Engineer: The target is a YbaB/EbfC family DNA-binding protein from Actinomycetes. The site lies mostly on helices near the two ends of its chain.

Target sequence: MSAGGLLDPDGAMEQVAEWRGRIERMAAETQAMSDRLQELRMSAADPNGLCEVTVDASGALVDLRLGQRIQRVAPDVVARTIMSTMREAKARLAERSREVIEETMPGSPTGRAIAERVRERLNEPGPAPDHTSDQGPDQPRDRW

Starting binder, a 92-residue minibinder: DEFLELEFFSPEDLELIYKEAFKEFLRENGIYDVSDEAIALIVEVFEEFFDDDEGEDDDELREKLEKLKEIFKNQGEDDLVKFVENLLERLD

Backbone model:
Amino acid sequence: MSAGGLLDPDGAMEQVAEWRGRIERMAAETQAMSDRLQELRMSAADPNGLCEVTVDASGALVDLRLGQRIQRVAPDVVARTIMSTMREAKARLAERSREVIEETMPGSPTGRAIAERVRERLNEPGPAPDHTSDQGPDQPRDRW
Amino acid sequence: DEFLELEFFSPEDLELIYKEAFKEFLRENGIYDVSDEAIALIVEVFEEFFDDDEGEDDDELREKLEKLKEIFKNQGEDDLVKFVENLLERLD
């Protein structure tokens, strides 16, 4: 019985072709998963009816709707509500992304690692504000 | 904004996926003891290796296989050296 395998004296061109074909199939499957994930959109609304936010697969804000109730709250409350609603939308997106990855790569430790990295990327706050704590009344002094 | 730069998968994510695929290929060929660093090198070399057209002649393929053999030899990957030597032998 002749053995197939890595040390088989078969032709080198056939072995290279097998490697190429395997890599091409993996690349195509990865691209298909990426395309599906990239189509995801997720919306969230705050509990007080101030806003509704929609994010795309990268976590970018692609729609923001404000309700008339914003006229009865301070603008900084509206801003904070929008930001917290974006975080909720991103959390929902991360969970949906995890579900899609698990469906495509069931039981895969690699799939779970990728899903966790996606969650961290989507839920990571922006770069830590380094000097926003020093926002005191610095502006209206002698600015030109 | 190219489609492979659709940015859902970071380069690090793609590296994890490729490494797992190569490990599985090597296991199917009876090689189980390959370091993560050697796997990453294989991926890097194979990206360069697959950039060429299929019309590449035997002399060009031989040159690339000799380069790959020297890399594996320098890393102490004896089983992979034997694998490449077997491929080189079949080119003749």
């Amino acid at each position: 019985m002749s053995a197939g395998g890595l040390l088989d004296p078969d032709g080198a061109m056939e072995q290279v072709a097998e490697w190429r074909g395997r890599i091409e199939r993996m690349a195509a499957e990865t691209q298909a998963m990426s395309d599906r994930l990239q189509e995801l959109r997720m919306s969230a609304a705050d509990p007080n009816g101030l806003c509704e936010v929609t994010v795309d697969a990268s976590g970018a804000l692609v729609d923001l709707r404000l309700g008339q109730r914003i006229q009865r709250v301070a603008p900084d409350v509206v801003a904070r509500t929008i930001m917290s609603t974006m975080r909720e939308a991103k959390a929902r997106l991360a969970e949906r992304s995890r579900e899609v990855i698990e469906e495509t790569m069931p039981g895969s430790p690699t799939g779970r690692a990728i899903a966790e990295r996606v969650r961290e990327r989507l839920n990571e706050p922006g770069p830590a504000p380094d000097h926003t704590s020093d926002q005191g009344p610095d502006q209206p002094r002698d600015r030109w | 904004d190219e489609f492979l730069e659709l940015e859902f998968f970071s380069p690090e994510d793609l590296e994890l996926i490729y490494k797992e695929a190569f490990k599985e290929f090597l296991r199917e060929n009876g090689i189980y003891d390959v370091s993560d660093e050697a796997i990453a090198l294989i991926v890097e070399v194979f990206e360069e290796f697959f950039d060429d057209d299929e019309g590449e002649d035997d002399d060009e393929l031989r040159e690339k296989l000799e380069k790959l053999k020297e890399i594996f030899k320098n890393q102490g990957e004896d089983d992979l050296v034997k694998f490449v030597e077997n491929l080189l032998e079949r080119l003749d």

Analyst: All structures and binding outcomes here are computed, and none is measured. Each mutant is compared with the template, the best binder so far.

Engineer: Take Phe9Gln/Glu12Lys. The binder's loop residue Phe9 lies against target Thr30, Met33, Ser34, Leu37 and Ile114, while Glu12, in helix 1, forms a salt bridge with target Arg117.

Analyst: The mutant ranks worse, with no reliable pose. Losing a hydrophobic ring or placing a positive charge near arginine could each be responsible.

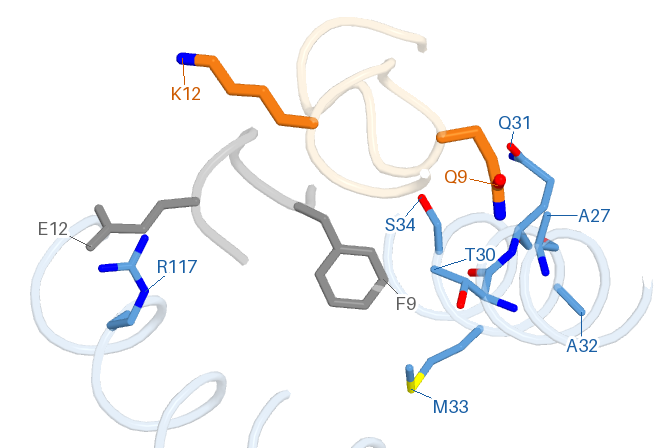
Phe9Gln/Glu12Lys overlaid on the template's pose near target Thr30, Met33 and Arg117, with old side chains gray, new ones orange and target residues blue. These views use one predicted model apiece and draw its polar contacts as dashes; only those that persist from model to model count as bonds in the text.

Engineer: What about Ile17Phe? This helix 1 isoleucine touches target Met26 and Ile114.

Analyst: The modelled interface improves, and this becomes the template. Phe17 meets target Met26, Thr30 and Met105, so the larger ring probably fills this mostly nonpolar patch better.

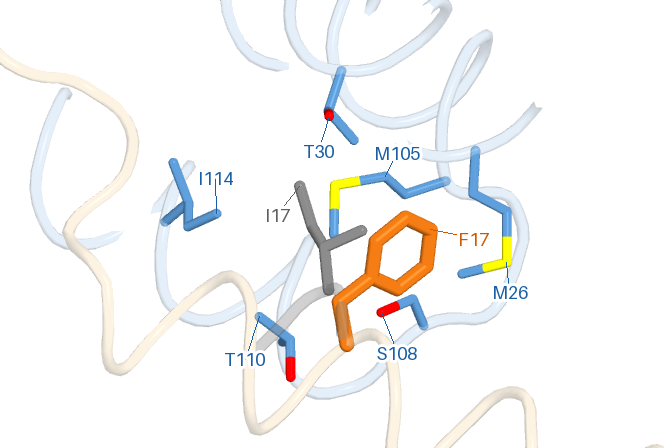
Ile17Phe with target Met26, Thr30, Met105 and Ile114.

Engineer: And Phe25Leu/Phe83Trp? Phe25, in helix 1, contacts target Leu6, Trp19 and Arg22; Phe83, in helix 4, contacts target Leu6, Ala12 and Val16.

Analyst: Predicted affinity increases, and both edits carry forward. Leu25 rests on target Trp19, Arg22 and Ile23, and Trp83 on target Leu7, Ala12 and Val16. The binder repositions, and its Asp13 gains a salt bridge to target Arg121. Neither edit can be credited alone.

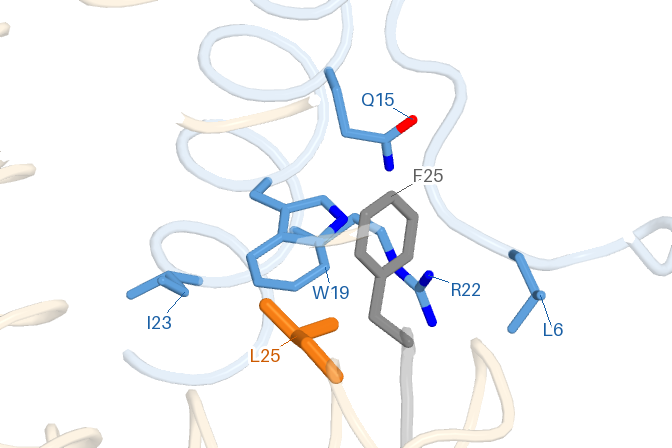
Phe25Leu with target Trp19, Arg22 and Ile23.

Engineer: How does Leu16Tyr fare? In helix 1, Leu16 nestles against target Ala113, Ile114 and Arg117.

Analyst: It ranks worse. Tyrosine keeps Ala113 and Arg117 but loses Ile114, suggesting that a long, polar-tipped ring fits less snugly than leucine.

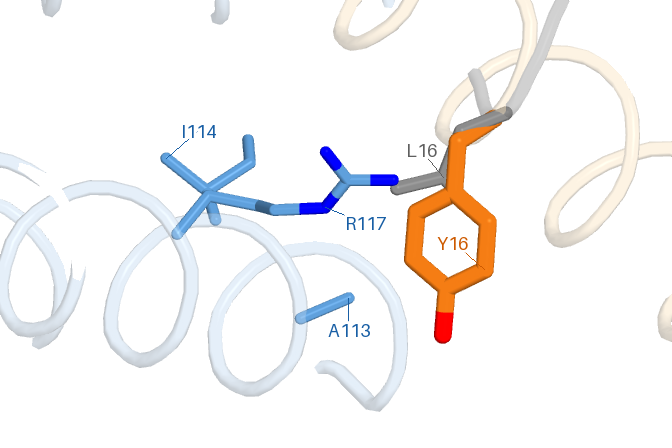
Leu16Tyr with target Ala113, Ile114 and Arg117.

Engineer: Consider Asn29Ser/Phe46Ile. Asn29, in helix 1, only grazes target Gly5, Leu6, Gln15 and Trp19. Phe46, in helix 2, covers target Val16 and Trp19.

Analyst: The predicted effect is negative. Ser29 hydrogen-bonds to target Trp19, and Ile46 adds target Arg20 and Ile23, but binder Leu16 and Phe17 lose some packing. Local gains may come at a cost elsewhere.

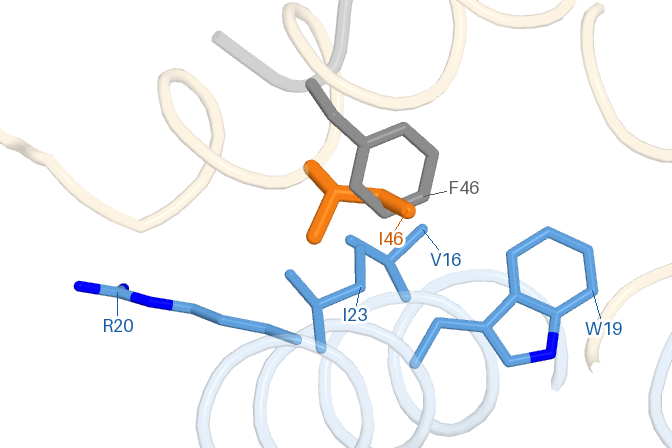
Phe46Ile with target Val16, Trp19, Arg20 and Ile23.

Engineer: What of Phe17Leu/Glu44Asp? Phe17 now spans target Ile23, Met26, Ala27, Thr30, Thr110 and Ile114. Glu44, in helix 2, has no lasting target contact.

Analyst: The modelled interface deteriorates and the binder moves. Leu17 picks up target Met105 but gives up Ile23, Met26 and Ala27, while Asp44 stays clear. Losing the ring is the likelier cause, though it isn't isolated.

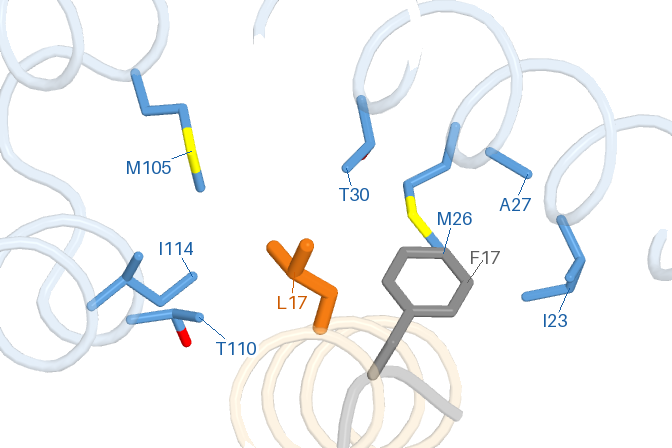
Phe17Leu with target Ile23, Met26, Ala27 and Thr30.

Engineer: And Phe8Val/Glu20Ser? The loop's Phe8 leans on target Thr30 and Gln31. Glu20, in helix 1, touches target Thr110 and Ala113, with a backbone hydrogen bond to Thr110.

Analyst: Predicted affinity decreases sharply. Val8 contacts target Leu37 instead, and Ser20 hydrogen-bonds to Thr110 without the former packing. Binder Asp13 also loses target Arg121. Either shortened side chain might loosen the fit.

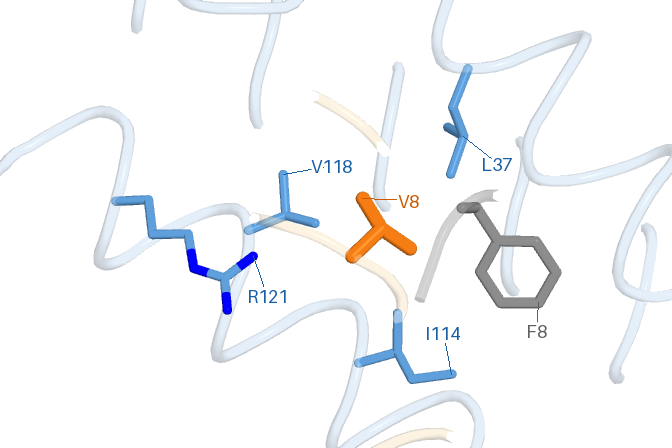
Phe8Val, with the old binder overlaid on the new pose, near target Leu37, Ile114, Val118 and Arg121.

Engineer: What does Glu24Asp do? Glu24, in helix 1, lies on target Pro109 and hydrogen-bonds to target Ser108 and Thr110, including the latter's backbone.

Analyst: It ranks far worse. Asp24 merely brushes Thr110. The charge is the same, but a chain one carbon shorter apparently cannot reach those hydrogen-bond donors at the start of a target helix.

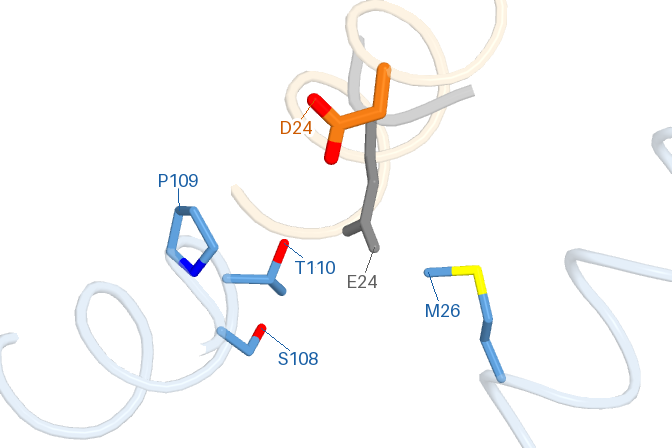
Glu24Asp with target Ser108, Pro109 and Thr110.

Engineer: And Asp13Ser? This helix 1 aspartate forms salt bridges with target Arg117 and Arg121.

Analyst: The predicted effect is strongly negative. Ser13 holds no persistent target contact, probably because a short, neutral side chain cannot replace a carboxylate between arginines.

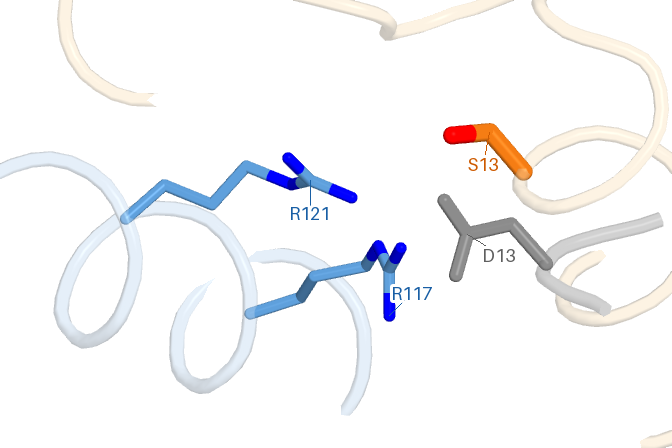
Asp13Ser with target Arg117 and Arg121.

Engineer: How about Leu25Met, where leucine sits against target Trp19, Arg22 and Ile23?

Analyst: Predicted affinity decreases. Methionine has the same neighbours, so local contacts don't explain it. The pose changes, however, and binder Leu16 leaves target Ile114 and Arg117.

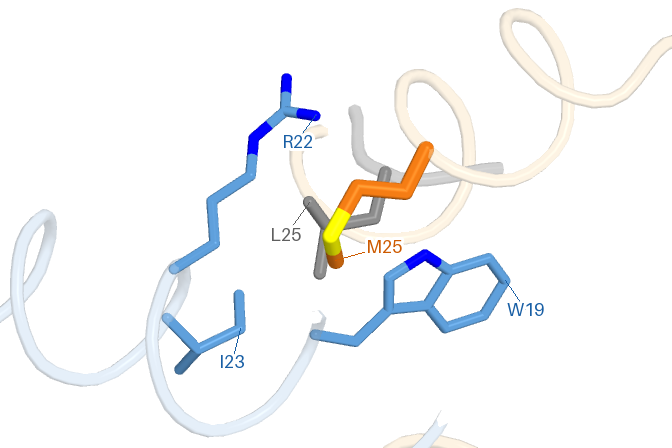
Leu25Met with target Trp19, Arg22 and Ile23.

Engineer: Take Trp83Leu. The tryptophan touches target Leu7, Ala12 and Val16.

Analyst: The mutant ranks better and becomes the template. Leu83 contacts target Met1, Gly5, Ala12, Gln15 and Trp19. Binder Asn29 gains a hydrogen bond to the target's Met1 backbone, and binder Asp79 meets target Leu6. The smaller side chain may let the target's N-terminus settle closer.

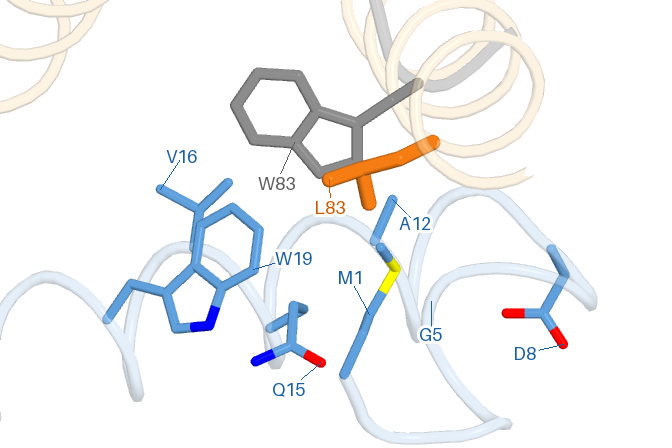
Trp83Leu with target Met1, Gly5, Ala12, Gln15 and Trp19.

Engineer: What about Glu2Phe/Arg90Gln? The loop's Glu2 has no regular target partner. Arg90, in helix 4, lies along target Pro9 and Met13 and forms a salt bridge with target Asp10.

Analyst: The modelled interface deteriorates greatly. Phe2 finds target Arg20 and Ile23, while Gln90 keeps its packing but loses the salt bridge. That loss is a plausible cause, though Phe2 could contribute.

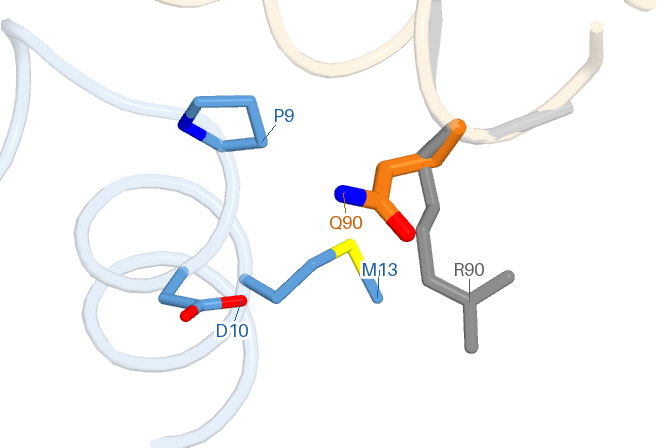
Arg90Gln, with the old binder overlaid on the new pose, near target Pro9, Asp10 and Met13.

Engineer: And Leu6Asn/Leu83Trp? The binder's loop residue Leu6 makes no sustained contact, while Leu83 sits among target Met1, Gly5, Ala12, Gln15 and Trp19.

Analyst: The predicted effect is negative. Asn6 is likewise unengaged, Trp83 touches only target Leu6 and Ala12, and binder Asn29 loses its bond to target Met1. This fits the earlier preference for leucine at 83.

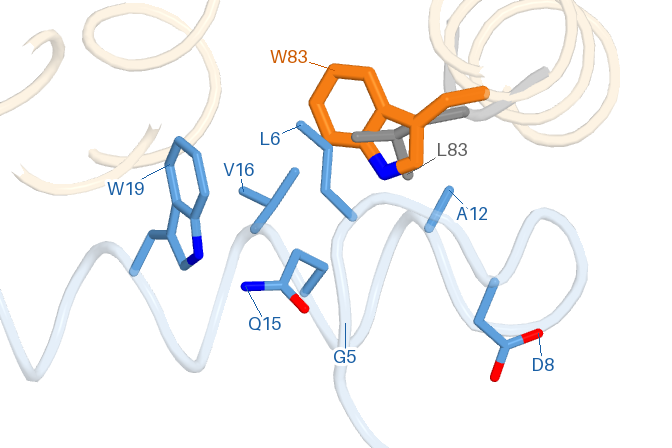
Leu83Trp with target Leu6, Ala12, Gln15 and Trp19.

Engineer: Consider Phe17Leu/Leu83Trp. Phe17 covers target Met26, Ala27, Thr30, Thr110 and Ile114, and Leu83 has the partners just named.

Analyst: Predicted affinity decreases steeply. Leu17 trades target Ala27 and Ile114 for Met105, and Trp83 retains only target Trp19. The binder shifts, breaking its Asp13 salt bridge to target Arg121. Both edits probably contribute.

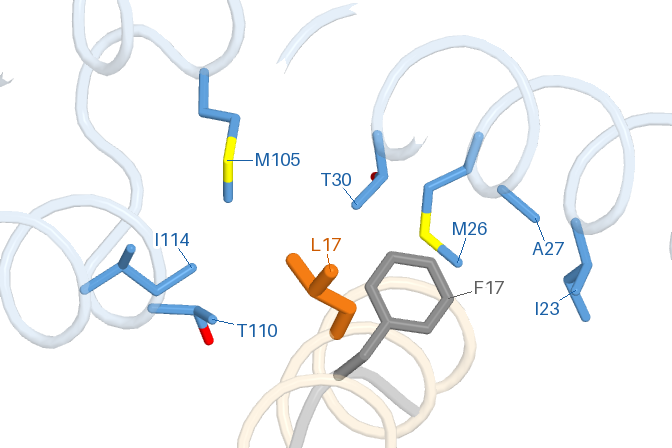
Phe17Leu with target Met26, Ala27, Thr30, Met105 and Ile114.

Engineer: How does Asn29Lys do? Asn29 now touches target Met1 and Trp19 and hydrogen-bonds to the Met1 backbone.

Analyst: It ranks worse. Lysine keeps both neighbours but not the bond, and binder Leu26 and Phe46 come away from target Trp19. A compact amide may suit this spot better than a long, charged chain.

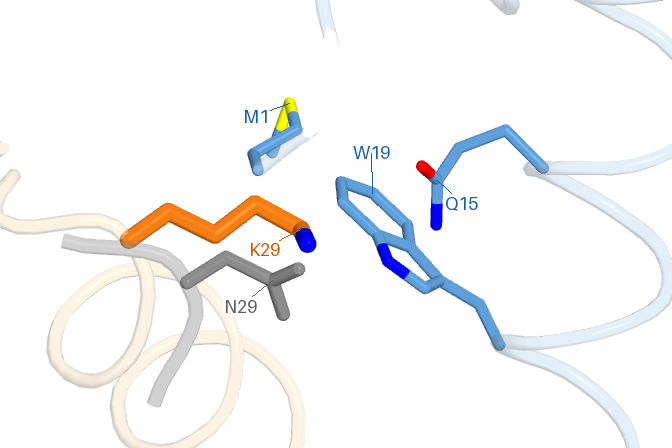
Asn29Lys with target Met1, Gln15 and Trp19.

Engineer: And Asp13Trp, replacing the aspartate that pairs with target Arg117 and Arg121?

Analyst: The modelled interface deteriorates severely. Tryptophan lies against target Ile114, Arg117 and Val118, but that packing apparently cannot make up for the missing salt bridges.

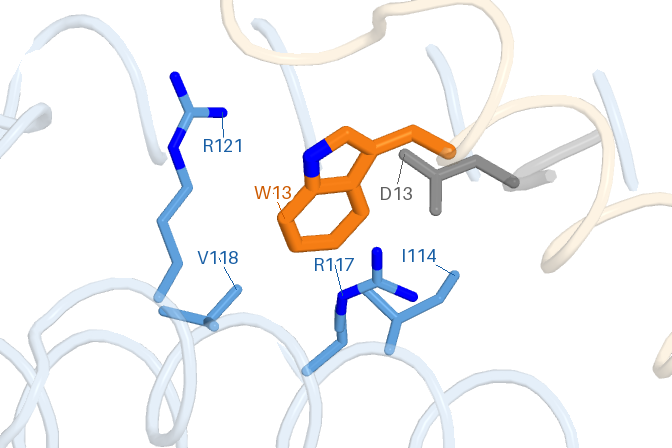
Asp13Trp with target Ile114, Arg117, Val118 and Arg121.

Engineer: What of Phe22Leu? This helix 1 ring touches target Ile23.

Analyst: The predicted effect is heavily negative, although leucine still touches Ile23. That contact doesn't explain it. Binder Leu16, Phe17 and Glu24 all lose some packing, so the ring may help position their helix.

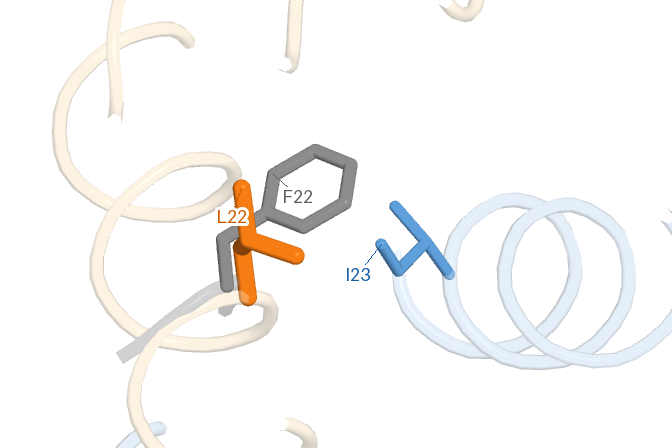
Phe22Leu with target Ile23.

Engineer: And Asp13Glu, at the position bridging target Arg117 and Arg121?

Analyst: It ranks far worse. Glutamate touches target Arg117 and Val118 but forms a salt bridge only with Arg121. Together with serine and tryptophan, this suggests that both charge and length matter.

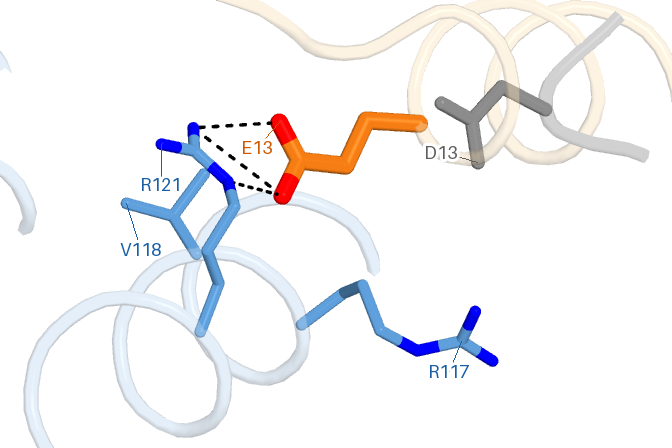
Asp13Glu with target Arg117, Val118 and Arg121.

Engineer: Which design comes out best overall?

Analyst: The one carrying Ile17Phe/Phe25Leu/Phe83Leu. It ranks far better than the start, and its predicted interface is confident.

Final sequence: DEFLELEFFSPEDLELFYKEAFKELLRENGIYDVSDEAIALIVEVFEEFFDDDEGEDDDELREKLEKLKEIFKNQGEDDLVKLVENLLERLD

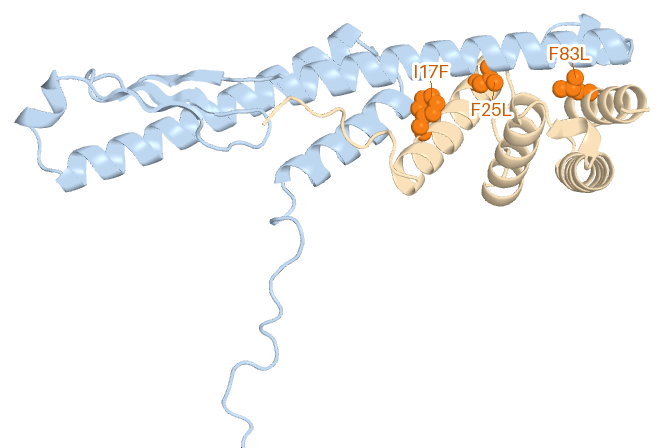
The final complex, target pale blue and binder pale orange, with side chains that differ from the start as orange spheres.

Engineer: So what does this target want from a binder?

Analyst: The predictions favor precisely sized polar groups around a hydrophobic centre. On binder helix 1, that means Asp13 between target Arg117 and Arg121, Glu24 reaching target Ser108 and Thr110, and Asn29 at the target's Met1 backbone. The packing comes from Leu16 against target Ile114, Phe17 over target Met26 and Thr30, Phe22 beside target Ile23, and Leu25 against target Trp19.

On helix 4, they favor leucine over tryptophan at 83, beside the target's N-terminus, and less certainly Arg90 opposite target Asp10. They argue against replacing salt bridges with bulk, shrinking the rings at 17 and 22, or treating aspartate and glutamate as interchangeable.